# Fitting a minibinder to a Flavobacteriaceae Wnt family protein

The binder covers a largely helical surface on its target, a Wnt family protein from Flavobacteriaceae. This surface runs from nonpolar side chains near the N-terminus, through a pocket bordered by tryptophan, histidine and arginine, to a short loop.

Target sequence: MLTKIFLGKPQYLFPTYKATRKTIQIANRLYGKAHHKDNVTNAFRHALWNFLIAKKCFAQNNSVEKSVAWAETITNLHEKLMPNKPLPKTMDLHNNFVGRKVFKKHYMLETDEEIIKCFTELIRQAQKVENVKDITKDSLQLVYIEDYENER

Starting minibinder, 82 residues: MSKKEKKKILKAIFEFFFDALDDFAENFNDSDDGYEAFEKIIEAFQKAIRRLSKEFDDEVKEEHEKFEMLLEMLKDWVEFRR

In silico complex, binder last:
Amino acid sequence: MLTKIFLGKPQYLFPTYKATRKTIQIANRLYGKAHHKDNVTNAFRHALWNFLIAKKCFAQNNSVEKSVAWAETITNLHEKLMPNKPLPKTMDLHNNFVGRKVFKKHYMLETDEEIIKCFTELIRQAQKVENVKDITKDSLQLVYIEDYENER
Amino acid sequence: MSKKEKKKILKAIFEFFFDALDDFAENFNDSDDGYEAFEKIIEAFQKAIRRLSKEFDDEVKEEHEKFEMLLEMLKDWVEFRR
Repeated sequence: MLTKIFLGKPQYLFPTYKATRKTIQIANRLYGKAHHKDNVTNAFRHALWNFLIAKKCFAQNNSVEKSVAWAETITNLHEKLMPNKPLPKTMDLHNNFVGRKVFKKHYMLETDEEIIKCFTELIRQAQKVENVKDITKDSLQLVYIEDYENER
Repeated sequence: MSKKEKKKILKAIFEFFFDALDDFAENFNDSDDGYEAFEKIIEAFQKAIRRLSKEFDDEVKEEHEKFEMLLEMLKDWVEFRR
């Protein structure tokens, strides 16, 4: 599965790797270890991850559609291979989708500062959910399960 | 042994490791012990690939670097899940 995907499209290996490292770096810098819990900072990380994968692939292929398709393929694969309980998994898949939709709209954003502002604004509009059924298909709101410290 | 044959052997071994990782992931339990075991298995693959690349006198450096990057990204994916 992994071998087939990456050996079929080796040009995306390095962009995907760099996007993943950068996402972790930004999330660690902004939120410390908090983004590892199923709160709104985790939602931020997943959405940003999809955006950065698409952005770095877009730099090579100049195609919004191809870049988003690859981000979806890779982050769906991650969710399949790294098992999780149904609600956190559905949360992550939804927030991944939101990140890809943001890229479709804002693929021209260039700086980390602009990108971070965009996704930090999404945190303010995020929806807390308790059940898989609460996650509306195609909603553009980030979703989260656990409270994060409210000083932010 | 030719450079081409060395690359083919390295790729076959790497594909075998990924098939084994896919099997482990299917039986993976979402726990701290499960994540740690996954990371240790990936690190064992990294060590094996590094030793093999050295035994091939670095003639497979490009393939080794690609596989190393994949294995590092899988470790990041484990961290991402935690």

The binder's third helix supplies most of the contacts. All structures and effects described here come from computation, not from experiment. Each candidate makes one or more replacements in the parent, the best binder so far, and only a candidate that improves on the parent is carried forward.

## The pocket and its rim

What follows from F18W with F80E? Binder F18 touches target L2, while binder F80 sits in the pocket formed by target T23, I24, R45, H46 and W49.

Prediction: The pair is expected to reduce affinity, and the candidate cannot be placed reliably. Burying a charge where a ring was may be costly, but the bulkier residue at 18 could also contribute.

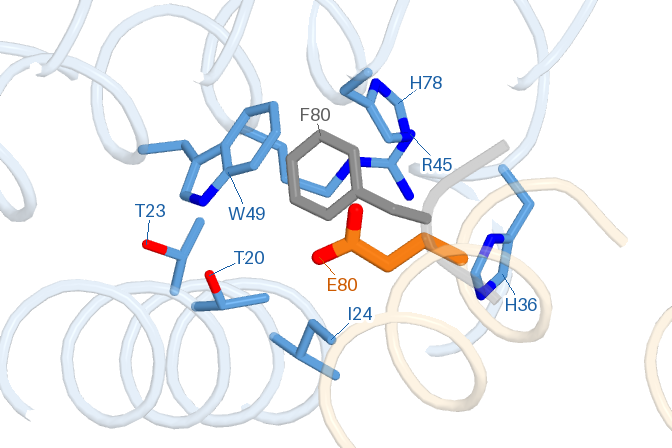
F80E near target I24, R45 and W49, with the candidate laid onto the parent's pose, the old side chain gray, the new one orange and target residues blue. The close-ups each come from a single predicted structure, whose polar contacts are dashed; the discussion ignores those that don't recur across predictions.

What does R82G do? Binder R82, at the end of the chain, only grazes target H36.

Prediction: The computed effect is negative. No dependable binding arrangement emerges, and so slight an original contact does not explain why.

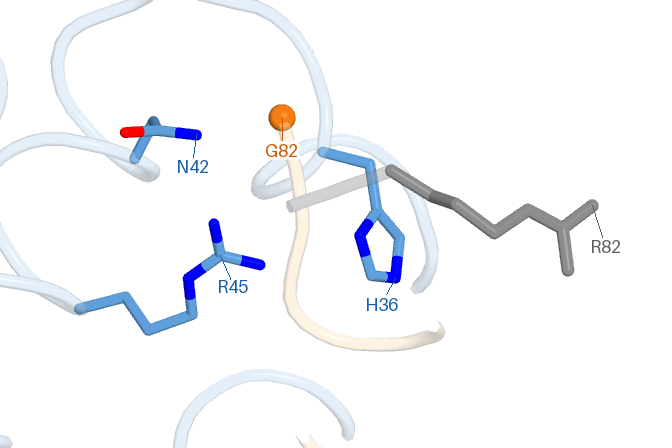
R82G near target H36, N42 and R45, with the candidate laid onto the parent's pose.

What if R82G comes with W77F and F80M? Beside the pocket residue F80, binder W77 touches target L2, W49, I74, L77, H78, L81 and M82.

Prediction: This combination is predicted to be harmless, with no gain. Binder F77 keeps target W49, H78 and L81, binder M80 occupies the pocket, and the glycine backbone hydrogen-bonds to target N42 and R45. Binder R81 loses its salt bridge to target E79, so gains and losses may cancel.

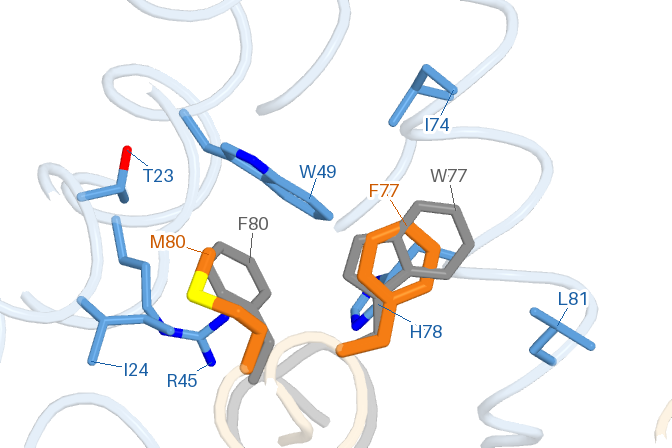
W77F and F80M among target I24, R45, W49, H78 and L81.

How does R81V fare? Binder R81 forms salt bridges with target E79 and D92, rests against target M82 and N84, and hydrogen-bonds to that methionine's backbone.

Prediction: The replacement is computed to be unfavorable, and the binder's position becomes uncertain. Valine has neither the charge nor the reach for those polar links, which probably accounts for the loss.

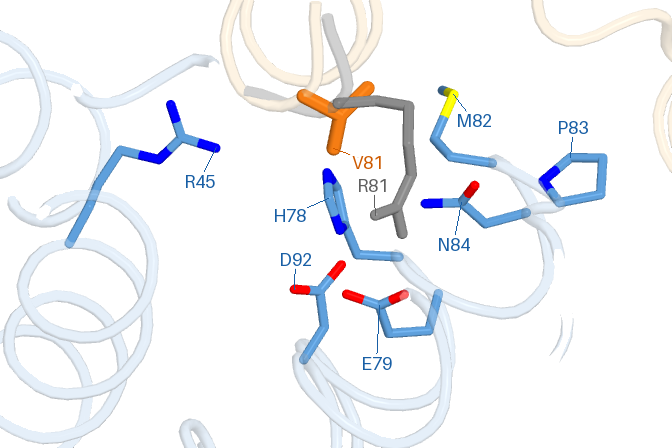
R81V beside target E79, M82, N84 and D92.

Does E79I matter? Binder E79, near the end of the third helix, leans on target H36.

Prediction: Expected affinity is essentially unchanged. The isoleucine hydrogen-bonds to target H36 through its backbone, suggesting that the side chain matters little here.

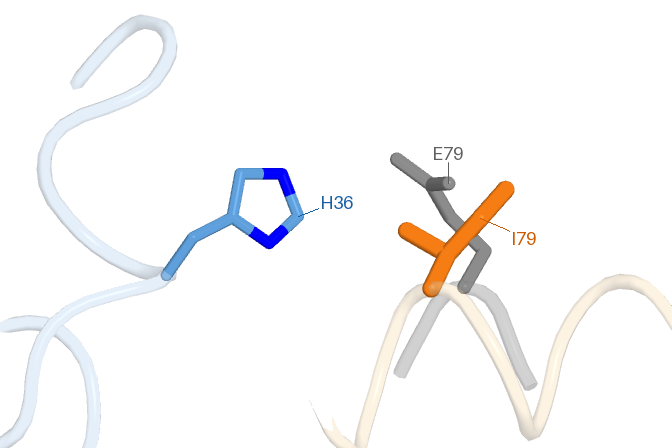
E79I next to target H36.

## Along the third helix

What comes of combining D76L, V78A and R81W? Binder D76 makes a salt bridge with target R21 and touches target I24. Binder V78 meets target M82, and binder R81 pairs with target E79 and D92.

Prediction: Modelled affinity decreases, and no trustworthy complex results. Losing the arginine's polar links may contribute, as with valine, but the replacements are not separated here.

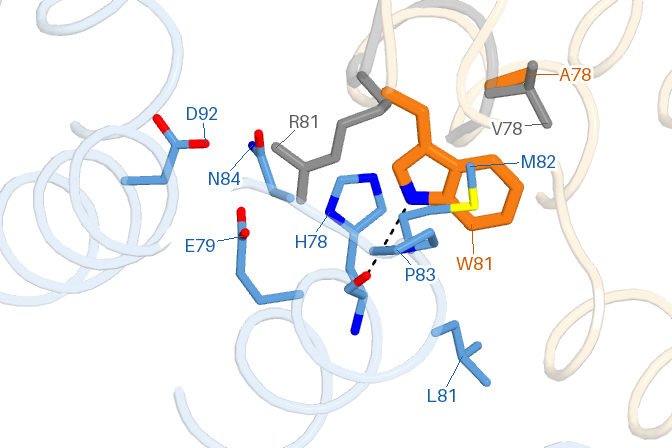
R81W and V78A near target E79, M82 and D92.

And D76L alone? It removes the binder aspartate that pairs with target R21 and touches target I24.

Prediction: This replacement is expected to enhance affinity, and the candidate becomes the parent. Leucine lies against target Y17, T20, R21 and I24. Covering this helical face is plausibly worth more than a salt bridge that competes with water. The previous candidate's loss therefore seems to involve V78A, R81W or both.

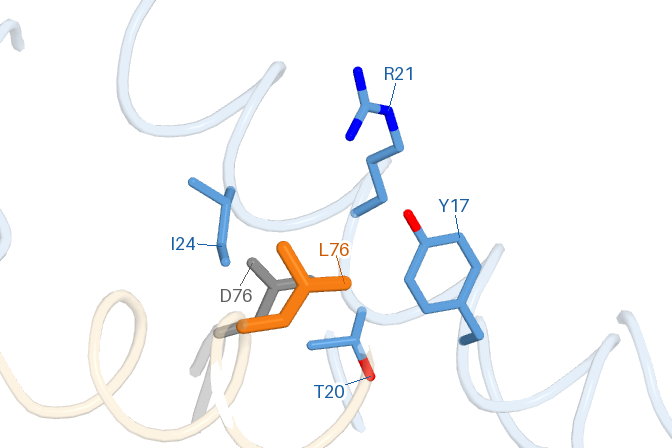
D76L against target Y17, T20, R21 and I24.

How do W77F, F80M and R82G behave in this parent? Binder W77 touches target L2 and the helix bearing H78, binder F80 fills the pocket, and the backbone of binder R82 bonds to target H36.

Prediction: The computed effect is neutral, so the parent stays. Both new nonpolar side chains touch target W49, and the glycine bonds to target N42 and R45. Contacts lost at target M82 may offset these interactions.

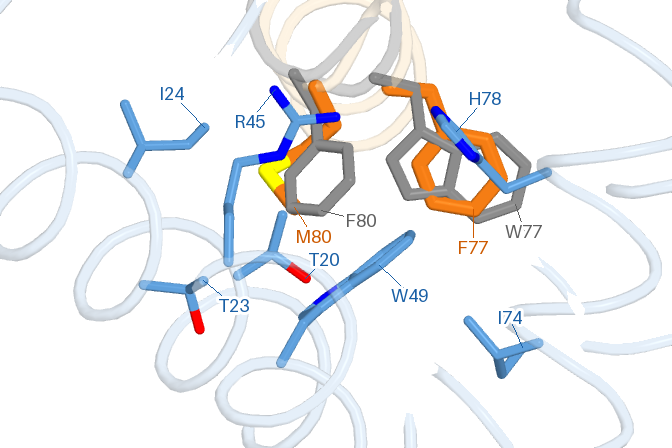
W77F and F80M among target I24, R45, W49, I74 and H78.

What does F80M do by itself? The binder's ring contacts target I24, R45, H46, W49 and H78.

Prediction: Modelled affinity holds roughly level. Methionine trades target H46 for T20 and preserves the backbone hydrogen bond to target R45. A flexible nonpolar chain apparently can stand in for the ring in this parent.

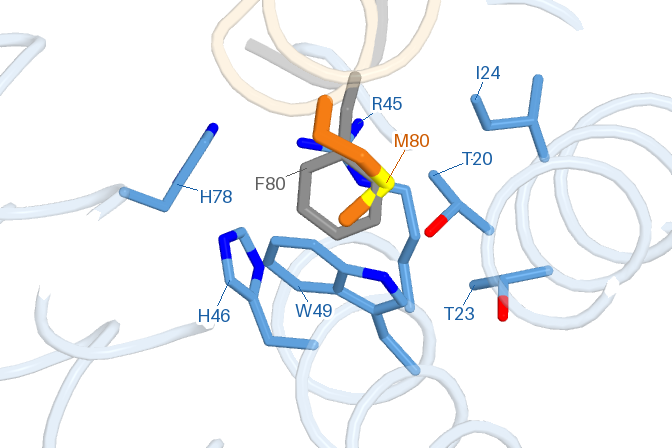
F80M surrounded by target T20, I24, R45, H46 and W49.

What happens with F38V and L76Y? Binder F38, on the second helix, touches target M82, while binder L76 covers target Y17, T20, R21 and I24.

Prediction: Together they are predicted to be harmful. Tyrosine keeps the leucine's partners, but valine makes no lasting target contact. The cause could be lost support at target M82, a poorer fit of the large ring, or both.

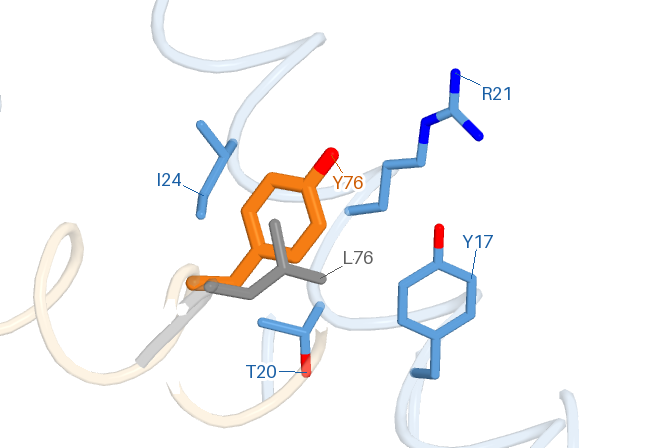
L76Y against target Y17, T20, R21 and I24.

## Around the binder's C-terminus

What is the effect of A25I, E72L and R81Q? Binder A25 meets target L81, and binder E72 brushes target Y17. In this parent, binder R81 lies against target H78 and M82 and hydrogen-bonds to the latter's backbone.

Prediction: The set is computed to be unfavorable. Isoleucine retains target L81 and leucine settles against target Y17. Glutamine keeps the arginine's packing but not its hydrogen bond, one possible source of the decline.

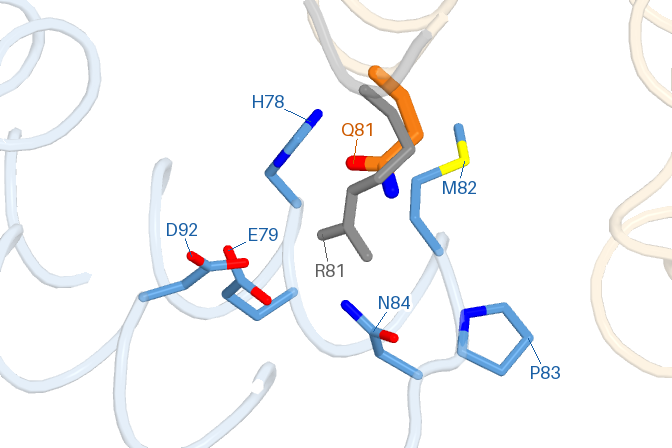
R81Q beside target H78, M82 and P83.

How does this parent respond to R82G alone? Binder R82 uses its backbone to hydrogen-bond with target H36.

Prediction: Expected affinity decreases. Glycine bonds to target N42 and R45 instead, while neighboring binder R81 loses target H78 and its bond to target M82. A more flexible terminus may carry a cost that the accompanying replacements offset in the W77F and F80M combinations.

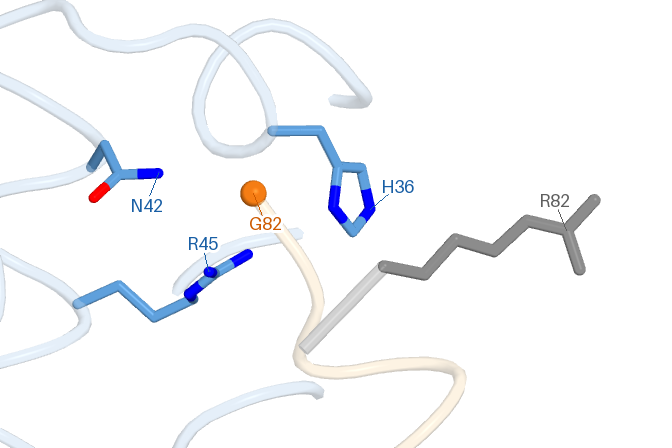
R82G near target H36, N42 and R45, with the parent laid onto the candidate's pose.

What about W77Q with R81Y? Binder W77 contacts target L2, I74, L77, H78 and L81, and binder R81 engages target H78 and M82.

Prediction: The computed effect is strongly negative, with no reliable placement on the target. Glutamine is probably a poor match for the mostly nonpolar patch, and tyrosine cannot reproduce arginine's polar chemistry. Either could dominate.

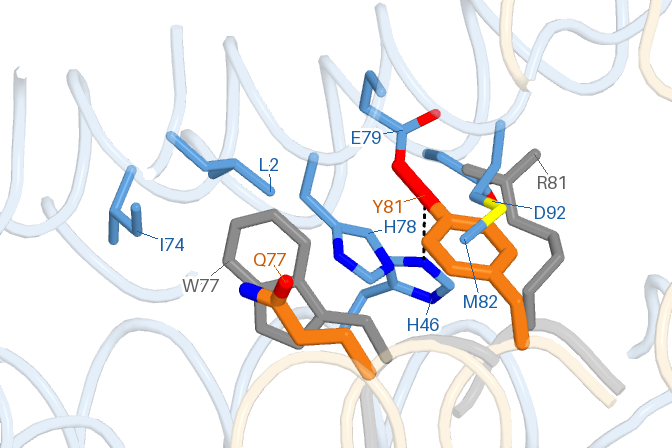
R81Y and W77Q near target L2, I74, H78 and M82.

## The target's N-terminal face

Where do F18A, L70I and M73L lead? Binder F18, on the first helix, touches target L2 and T3. On the third, binder L70 meets target F6 and L13, and binder M73 meets target F6, T16 and Y17.

Prediction: Modelled affinity increases greatly, and all three pass into the new parent. Binder I70 and L73 keep the same partners, and alanine still reaches target L2. Binder L21 gains target L81, and binder F28 gains target M82 and P83. Less bulk at 18 and reshaped nonpolar side chains may let the helices seat better, though no single replacement can take the credit.

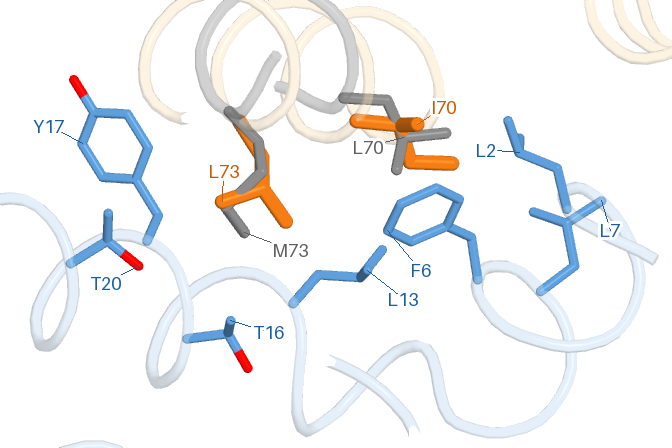
M73L and L70I against target F6, L13, T16 and Y17.

What do D22L, D30W and K66Q bring? Binder D22 skims target M1, L2 and L81, binder loop residue D30 hardly reaches target N84, and binder K66 rests on target L7.

Prediction: They are expected to reduce affinity. Leucine contacts target L2 and L81, tryptophan contacts target M82, and glutamine keeps target L7. However, binder L21 and A25 lose target L81, and binder F28 loses target M82, so the added nonpolar groups may merely displace existing packing.

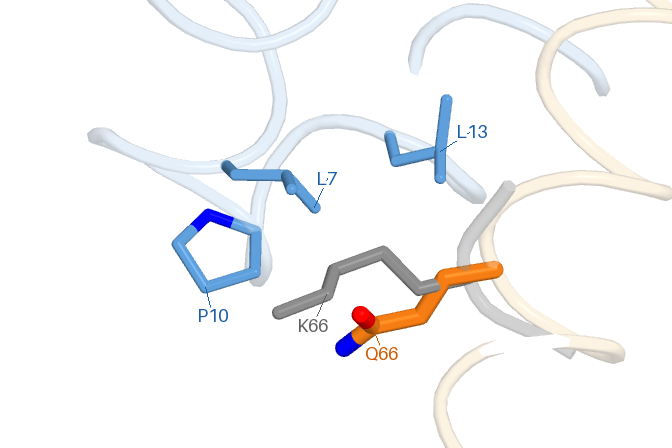
K66Q near target L7, P10 and L13.

## The surface around target W49

What results from L21R with F80D? Binder L21 touches target L2 and L81, while binder F80 occupies the pocket beside target W49.

Prediction: This pair is computed to be highly unfavorable. Aspartate forms a salt bridge with target R45 but gives up target T20, H46, W49 and H78. Arginine bonds to the backbone of target L81 and leaves target L2. The new polar links seemingly cannot repay the lost nonpolar burial.

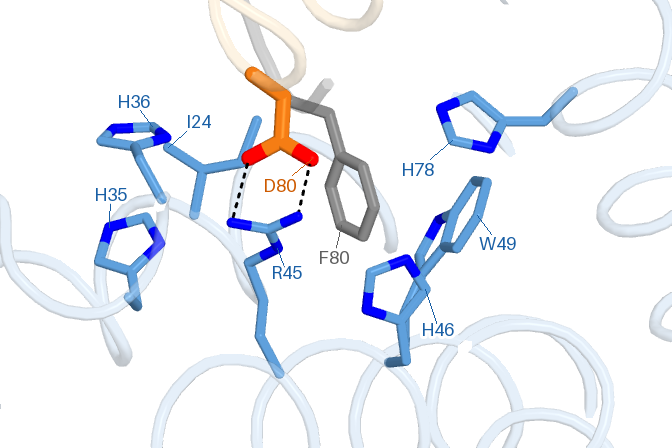
F80D among target I24, H36, R45 and W49.

How do F24L and W77F fare together? Binder F24, on the first helix, has no persistent target contact. Binder W77 now touches target F6, W49, I74, L77, H78, L81 and M82.

Prediction: The pair is predicted to be helpful and is carried forward. The smaller ring contacts target W49, I74 and H78, and its backbone regains a hydrogen bond to that histidine. It may sit more comfortably, or binder L24 may adjust internal packing; their contributions are not separated.

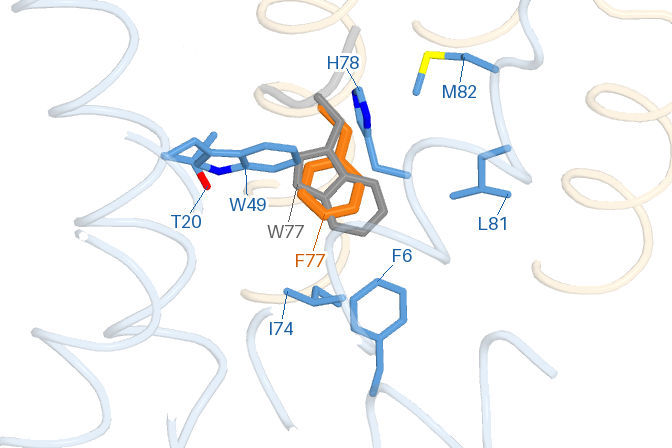
W77F beside target W49, I74 and H78.

What does F80M do in this setting? Binder F80 touches target I24, R45, H46, W49 and H78.

Prediction: Here the computed effect is negative. Methionine again exchanges target H46 for T20, just as when it was neutral, so its own contacts do not explain the difference. Tolerance for it apparently depends on the rest of the binder.

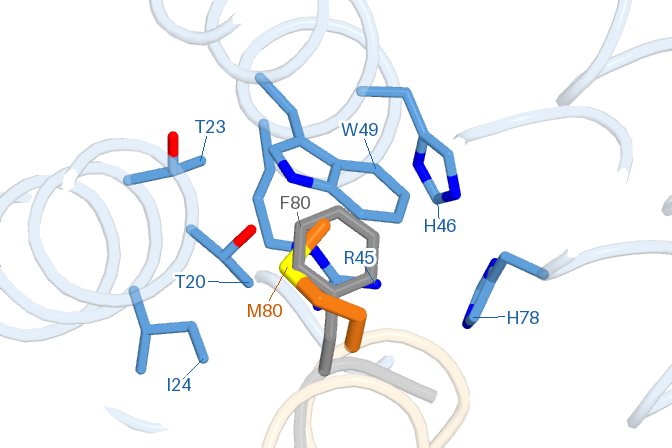
F80M among target T20, I24, R45, H46, W49 and H78.

## The whole interface

The best design carries F18A, F24L, L70I, M73L, D76L and W77F. Its predicted affinity is far above that of the starting design, and its interface is modelled with confidence.

Final sequence: MSKKEKKKILKAIFEFFADALDDLAENFNDSDDGYEAFEKIIEAFQKAIRRLSKEFDDEVKEEHEKFEMILELLKLFVEFRR

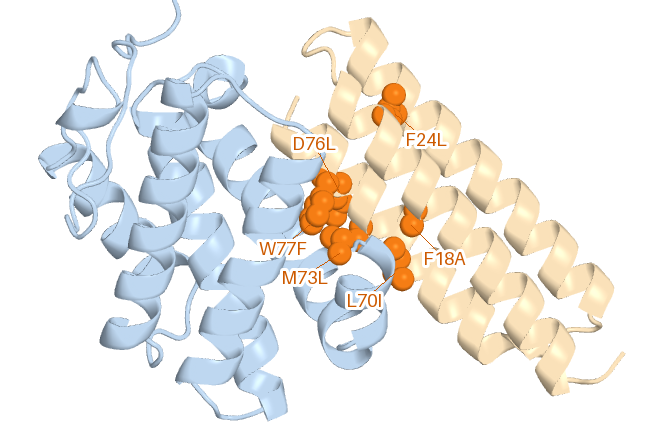
The final complex, with the target pale blue, the binder pale orange and side chains that differ from the start shown as orange spheres.

The predictions favor a continuous nonpolar face on the binder's third helix. Isoleucine at 70 and leucine at 73 suit the surface around target F6, in company with a small residue at binder position 18. Leucine at 76, facing target Y17, T20 and R21, is the one gain traced to a single replacement. Binder positions 77 and 80 do best with phenylalanine against target W49 and H78, the former alongside binder L24. Methionine at 80 is tolerated only in some settings.

At the target's loop, the predictions favor keeping binder F28 and F38 for packing and binder R81 for hydrogen bonds to the target backbone. They argue against acidic residues at binder position 80, glutamine at 77 and extra nonpolar bulk at 22 and 30, although each appears only in combinations. They also disfavor replacing binder R81, or introducing glycine at 82 on its own.